The target was a PASTA domain-containing protein from Actinomycetes.

Target sequence: MTSQAGGSTQLHSNDPATKVGAFYLDALAEQGWTTTSKYQGQHSTNVVAKRGREGVTVQVSPSGSGSSISVTTYPVP

Starting antibody Fv, with heavy (HC) and light (LC) chains each numbered sequentially: VH: DVQLQESGPSLVKPSQTLSLTCSVTGDSITNGAWSWIRKFPGNRLEYMGFVDLNGDTTYNPSLKSRISITRDTSKNQYYLDLNSVTTEDTATYYCANRLGTYWGQGTLVTVSA VL: DIVLTQSPATLSVTPGNSVSLSCRASQSINLDVHWYQQKSHESPRLLIKYASVSMSGIPSRFSGSGSGTDFTLSINSVETEDFGMYFCQQRYDENYTFGGGTKLEIK

Computed backbone of the complex, before any changes:
């Protein structure tokens, strides 16, 4: 029996973390996600959002001269 | 390019409903979230609310009892209804996308007996 | 409600000089402040989003900074086309309140 886990995707961008974070915050809002928690710093963005029974977490952090992005999706009650 | 245009009456009597239309061209309104903002005399801006791509609405709490934002996807239009207006509702009304990257030209609505 | 206080209300400047416009939030809003310009008889124009991220096509003399409660819009070497109203907006919650504005005018 497999445990239930959300999907996860790792991405890279050549842009700074603040710019990439701004992009994802705008994209989530435009696609109907309601942000339930967020942290926005000069070096990282962490967002938790929901849309109906779907949840998403987006984490953006520096990676080299650019940024690393982790997108994790999961069901919510 | 996305373009927004407000239309509706420029004069509304107190206690009536202020009704405005925003016509959107260049994209389907089902692809975004759409808002109304107003600017009072004296240059104060107030965000009134938005309708999202699923048709769900979020309103400024100070207006929640009087405001309705609706849309007609077949006409690619969305609407503002503001009930029970007073002279304090005199303002220039703008339609804009939720994130404020596209704006209409604005329309002045005067509420006067 | 999250209140944004802009200061000064009016800022008189000779073209070529630099200015800073202040926006202060009544609570921490992370970086979720957005700056608009509105010239006479025009609609607002988004300049800076998320405190420091410039919109495409905005002149490089405009920049934003700050975090938490204190935010600044800076204009290096003001040009005559820059005169008008400047507003900050928060999007930390879904009641996207605006500041009261700063009028930038010729000295």
């Amino acid at each position: 029996m497999t445990s239930q886990a959300g999907g996860s995707t790792q991405l890279h961008s050549n842009d700074p973390a603040t710019k990439v974070g701004a992009f994802y915050l705008d994209a989530l809002a435009e696609q109907g996600w309601t942000t339930t928690s967020k942290y926005q710093g000069q070096h990282s963005t962490n967002v938790v959002a929901k849309r109906g029974r779907e949840g998403v977490t987006v984490q953006v952090s520096p990676s080299g001269s650019g940024s690393s992005i982790s997108v994790t999706t999961y069901p919510v009650p | 390019d996305v373009q927004l245009q407000e239309s509706g009456p420029s004069l509304v009597k107190p206690s009536q409903t202020l009704s405005l239309t925003c016509s959107v061209t260049g994209d389907s309104i089902t692809n975004g979230a759409w808002s109304w903002i107003r600017k009072f005399p004296g240059n104060r801006l107030e965000y009134m609310g938005f309708v999202d791509l699923n048709g769900d609405t979020t309103y400024n709490p100070s207006l929640k009892s009087r405001i309705s934002i609706t849309r007609d996807t077949s006409k690619n239009q969305y609407y503002l209804d503001l009930n029970s207006v007073t002279t304090e509702d005199t303002a220039t009304y703008y339609c804009a996308n939720r994130l404020g990257t596209y704006w209409g030209q604005g329309t002045l609505v005067t509420v006067s007996a | 409600d999250i209140v944004l206080t802009q200061s000064p209300a009016t800022l008189s400047v000779t073209p070529g000089n630099s200015v800073s416009l202040s926006c202060r939030a009544s609570q921490s809003i992370n970086l979720d402040v957005h700056w608009y310009q509105q010239k006479s008889h025009e609609s607002p124009r988004l300049l800076i989003k998320y405190a420091s991220v410039s919109m495409s096509g905005i002149p490089s003399r405009f920049s934003g900074s700050g975090s938490g409660t204190d935010f600044t819009l800076s204009i290096n070497s003001v040009e005559t086309e820059d005169f008008g109203m400047y507003f900050c907006q928060q999007r930390y919650d879904e009641n996207y309140t605006f500041g009261g504005g700063t009028k930038l005018e010729i000295k």

All structures and binding outcomes here were predicted from modeled interfaces, not measured.

## Variant 1: HC L99Y, LC Y50A

In this model, HC L99Y with LC Y50A appeared to leave the antibody far worse at binding the target. HC L99, in CDR-H3, had rested against target helix residues D26 and E30. LC Y50, in CDR-L2, had covered target A22, L25, D26 and Q40 and hydrogen-bonded to D26. The variant could not be placed reliably, and the pairing obscured each change's share of the damage.

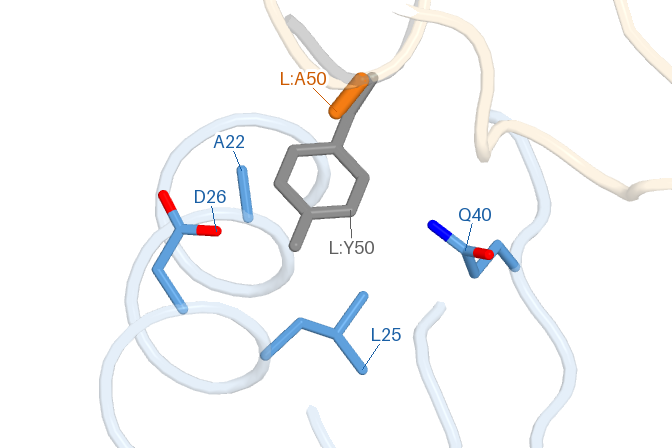
LC Y50A overlaid on the earlier pose near target A22, L25, D26 and Q40, with the old side chain gray, the new one orange and target residues blue. The close-ups each come from a single predicted structure, whose polar contacts are dashed; the text goes by what most predictions agree on, which may be fewer bonds.

## Variant 2: HC L99Y

Predicted binding after HC L99Y alone was much weaker. Again no dependable pose emerged, so this change was harmful even with LC Y50 intact. Possibly tyrosine's polar hydroxyl was poorly accommodated where leucine had lain against target D26 and E30.

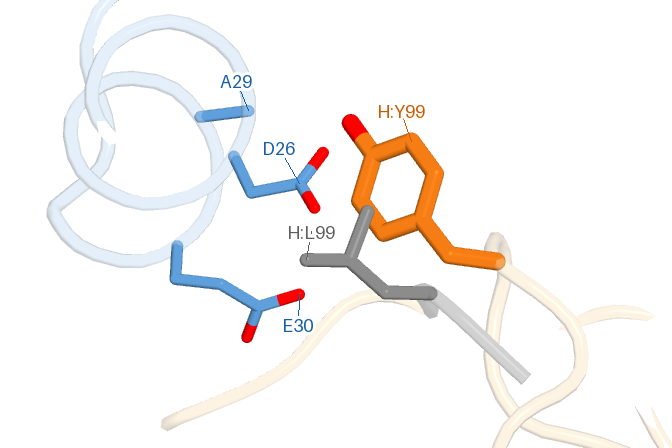
HC L99Y near target D26, A29 and E30.

## Variant 3: LC L31N

The model suggested that LC L31N left affinity lower than before. This CDR-L1 leucine had touched target Q40 and G41; asparagine kept the Q40 contact and added a hydrogen bond there, but lost G41. A polar group must shed water to bond, so the exchange may not have repaid the lost nonpolar contact. The starting antibody remained the working design.

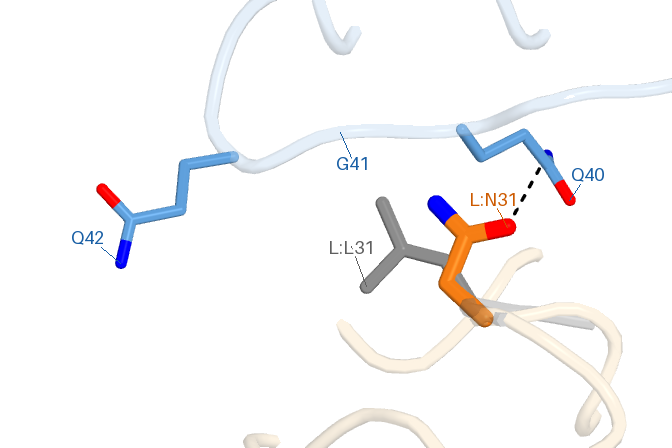
LC L31N beside target Q40, G41 and Q42.

## Variant 4: HC G32K, LC N30D

HC G32K with LC N30D appeared to make the modeled antibody better at binding. In CDR-L1, LC N30 had only grazed the target's K38–Q40 strand, whereas aspartate settled against Q40 and hydrogen-bonded to its backbone. HC position 32, in CDR-H1, hardly reached target E30 before or after. Elsewhere, HC L53 gained contact with target E30, and LC R91 lost its backbone hydrogen bond to target K38. The contacts pointed toward LC N30D without isolating it, and both changes entered the working design.

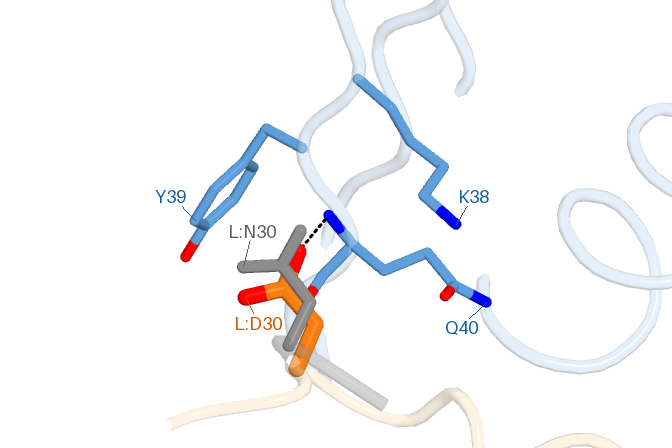
LC N30D alongside target K38, Y39 and Q40.

## Variant 5: HC L53F, LC D32M

Computed binding after HC L53F and LC D32M was far weaker. In CDR-H2, HC L53 had met target E30 and Q31, while phenylalanine met A29, E30 and G32. In CDR-L1, methionine still touched target K38 but could not reproduce the salt bridge of LC D32. Losing that charge pair was a plausible cause, and a new backbone hydrogen bond from LC Y92 to target K38 did not rescue the variant.

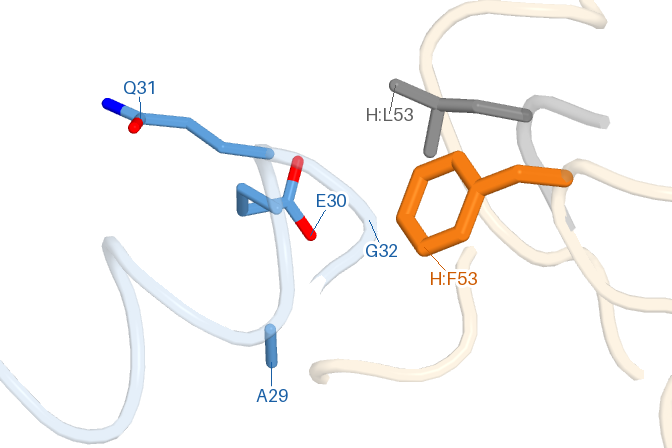
HC L53F near target A29, E30, Q31 and G32.

## Variant 6: LC Y50G, LC Y92I

The model put affinity much lower after LC Y50G and LC Y92I. It offered no trustworthy pose, leaving only the old contacts as clues. LC Y92, in CDR-L3, had merely brushed target K38, so removing the broad ring of LC Y50 and its hydrogen bond to target D26 seemed the likelier problem.

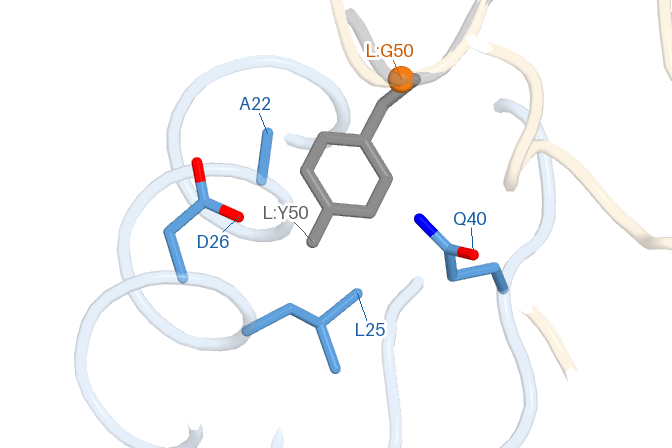
LC Y50G overlaid on the earlier pose, with target A22, L25, D26 and Q40.

## Variant 7: HC L99H, LC L31Q

In this model, HC L99H with LC L31Q appeared to make a much poorer binder. Histidine traded leucine's packing against target D26 and E30 for a hydrogen bond to D26. Glutamine scarcely reached target Q40, G41 and Q42, where LC L31 had rested. LC D30 also lost its hold on target Q40, although LC V53 gained contact with target A22. Both changes put polar groups in place of nonpolar packing, and either could have been costly.

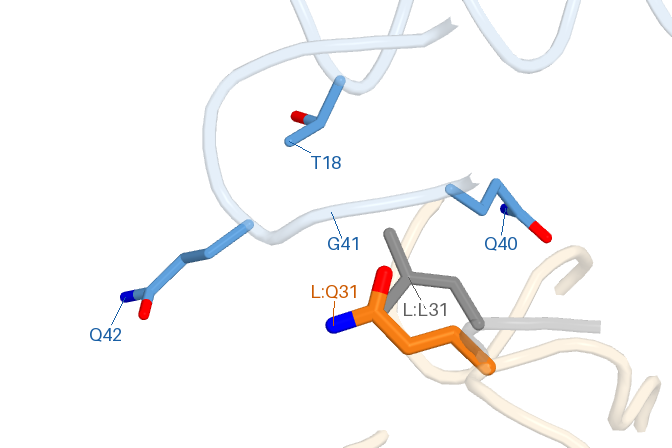
LC L31Q with target T18, Q40, G41 and Q42.

## Variant 8: HC L99F, LC D30Q

Binding after HC L99F and LC D30Q was predicted to be stronger. Phenylalanine kept the contacts with target D26 and E30 and added A29. Glutamine preserved the hydrogen bond to the target's Q40 backbone and also reached Y39. LC R91 regained its backbone bond to target K38, while HC L53 lost target E30 and LC L31 lost target G41.

Neither change could be credited alone, but the contrast with HC L99Y suggested that the hydroxyl, more than the ring's size, had been the difficulty there. Both joined the working design.

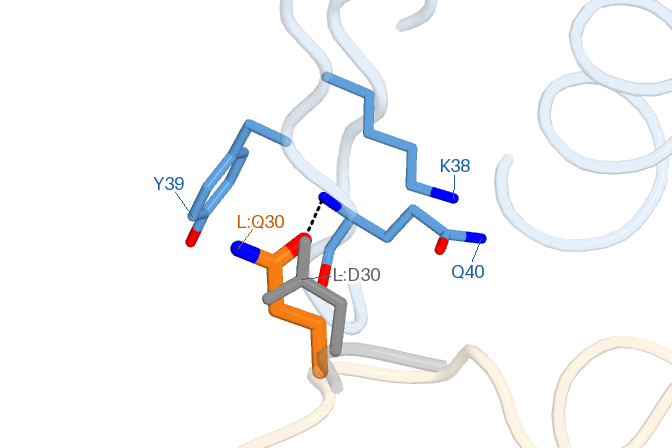
LC D30Q beside target K38, Y39 and Q40.

## Variant 9: LC Q30L, LC Y92F

The model suggested that LC Q30L with LC Y92F left affinity far lower. Leucine, lacking glutamine's amide, gave up the hydrogen bond to the target's Q40 backbone and nearly all contact with that strand. Phenylalanine, like tyrosine, only skimmed target K38. LC R91 lost its bond to that lysine, while HC L53 recovered target E30. The losses at LC position 30 offered the more direct explanation.

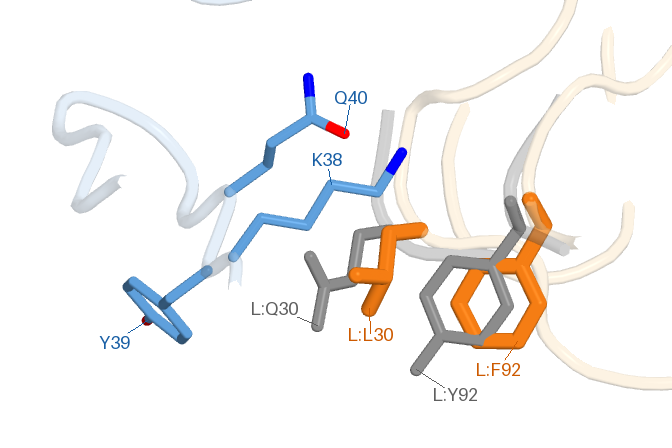
LC Q30L and LC Y92F near target K38, Y39 and Q40.

## Variant 10: LC Y92W

LC Y92W appeared to leave the modeled antibody better at binding. Where tyrosine had made only glancing contact, tryptophan lay against target K38, and a backbone hydrogen bond linked the two residues. LC D32 also gained packing and a hydrogen bond with target Q40. The larger ring probably suited the long hydrocarbon stem of lysine. This change was carried into the working design.

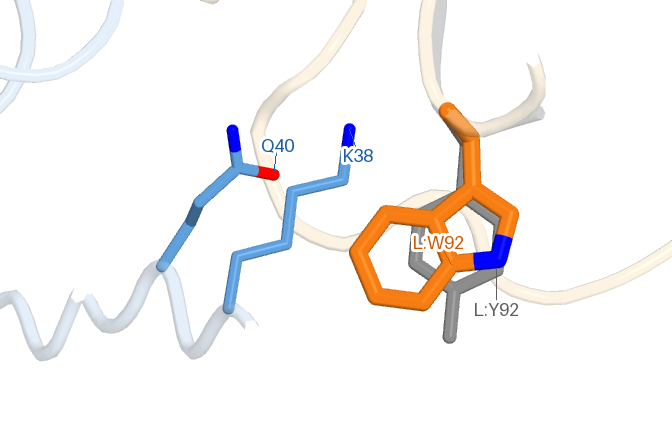
LC Y92W with target K38 and Q40.

## Variant 11: HC N54S, LC D32W

Expected binding after HC N54S and LC D32W was much weaker. No reliable complex was found. HC N54, in CDR-H2, had scarcely touched target G32, whereas LC D32 had engaged both target K38 and Q40. Replacing that small acid with a bulky neutral ring was probably the larger disruption.

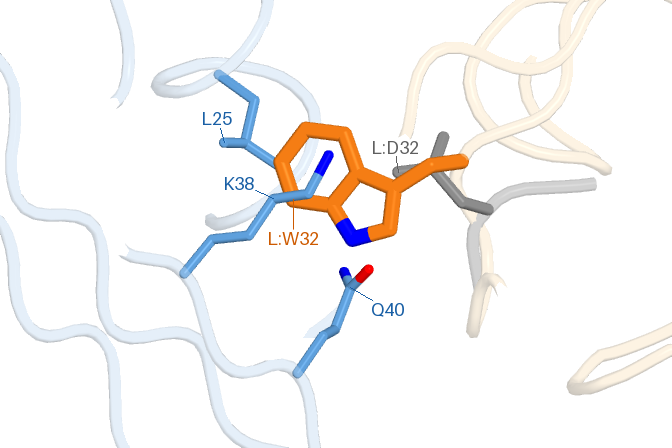
LC D32W near target L25, K38 and Q40.

## Variant 12: LC L31T

The model indicated lower affinity after LC L31T. Threonine replaced leucine's packing against target Q40 with a hydrogen bond to its backbone, and LC S67 picked up target Q42. As with asparagine, a new polar bond seemed worth less here than leucine's nonpolar surface.

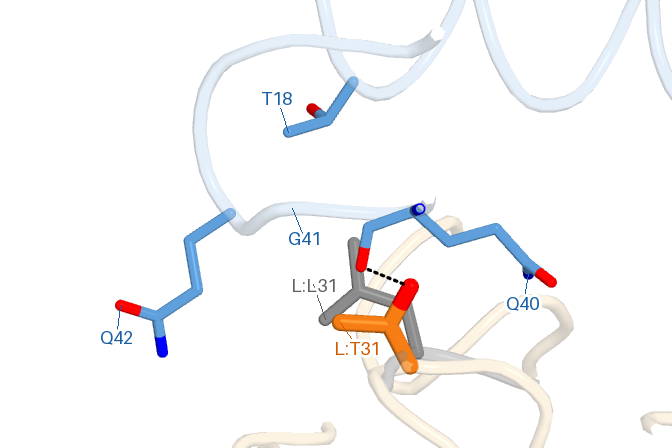
LC L31T beside target T18, Q40, G41 and Q42.

## Variant 13: LC D32Y, LC Y50T

In this model, LC D32Y with LC Y50T appeared to leave the antibody far worse at binding. The changes removed both the acid paired with target K38 and the ring spanning target A22, L25 and D26. With no credible pose, their separate effects remained unresolved.

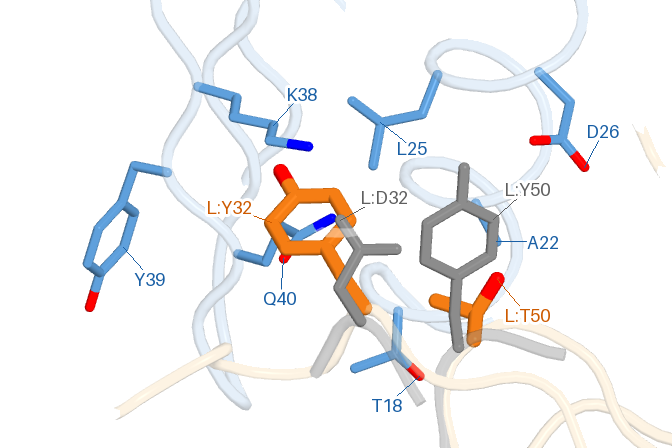
LC D32Y and LC Y50T overlaid on the earlier pose, with target residues including A22, L25, D26, K38 and Q40.

## Variant 14: LC K49E, LC Y50D

Predicted binding after LC K49E and LC Y50D was far weaker. Framework residue LC K49 had formed a salt bridge with target D26, which LC Y50 had also hydrogen-bonded. The new arrangement could not be modeled with confidence, but two acids beside that aspartate would likely have repelled it, compounding the loss of the ring.

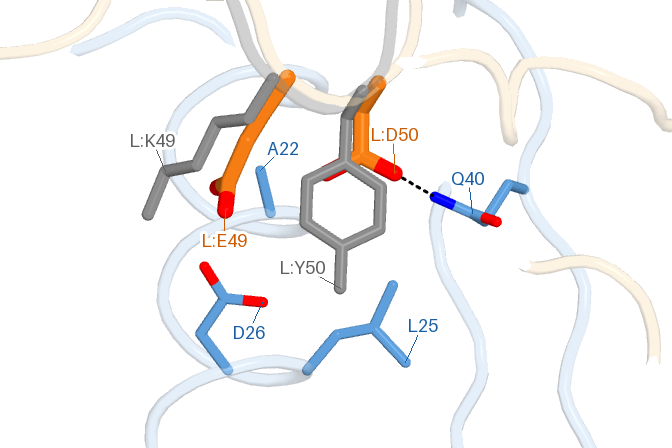
LC K49E and LC Y50D near target A22, L25, D26 and Q40.

## Variant 15: LC R91K

The model suggested that LC R91K left affinity lower than before. This CDR-L3 position kept both its positive charge and its backbone hydrogen bond to target K38, so the contacts did not explain the decline. The working design retained arginine.

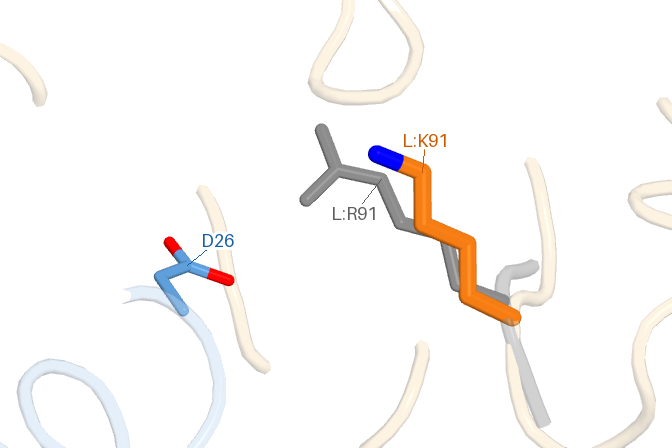
LC R91K with target D26.

## What the predictions favored

Variant 10 was the best design overall, carrying HC G32K, HC L99F, LC N30Q (by way of aspartate) and LC Y92W. Its interface was confidently modeled, and its predicted binding was far better than the starting antibody's.

Final sequences: VH: DVQLQESGPSLVKPSQTLSLTCSVTGDSITNKAWSWIRKFPGNRLEYMGFVDLNGDTTYNPSLKSRISITRDTSKNQYYLDLNSVTTEDTATYYCANRFGTYWGQGTLVTVSA VL: DIVLTQSPATLSVTPGNSVSLSCRASQSIQLDVHWYQQKSHESPRLLIKYASVSMSGIPSRFSGSGSGTDFTLSINSVETEDFGMYFCQQRWDENYTFGGGTKLEIK

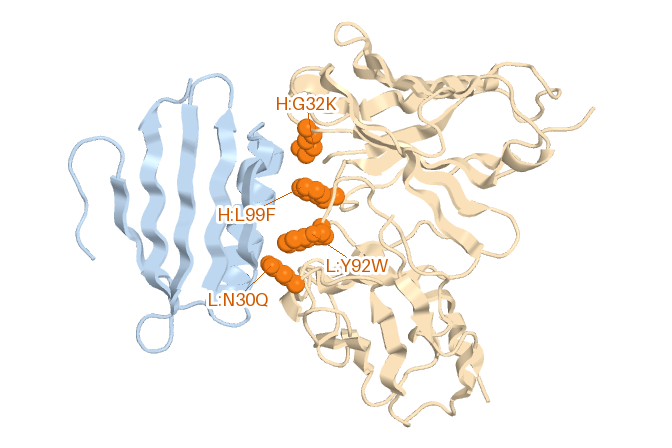
The final complex, with the target pale blue, the antibody pale orange and side chains that differ from the start as orange spheres.

Against the target helix, the predictions favored phenylalanine at HC 99 over target D26, A29 and E30, tyrosine at LC 50 across target A22, L25 and D26, and a positive LC K49 paired with target D26. Nonpolar HC L53 and LC V53 flanked these contacts.

Along the target strand, they favored an acidic LC D32 and a large aromatic LC W92 at target K38, with arginine retained at LC 91. Near target Q40, they preferred a side chain at LC 30 able to hydrogen-bond to the backbone, such as glutamine, next to a nonpolar leucine at LC 31.

They disfavored polar replacements at LC 31 or HC 99, even those that added hydrogen bonds. Every variant that replaced LC D32, K49 or Y50 also fared much worse in the model, although each of those changes was tested only alongside another.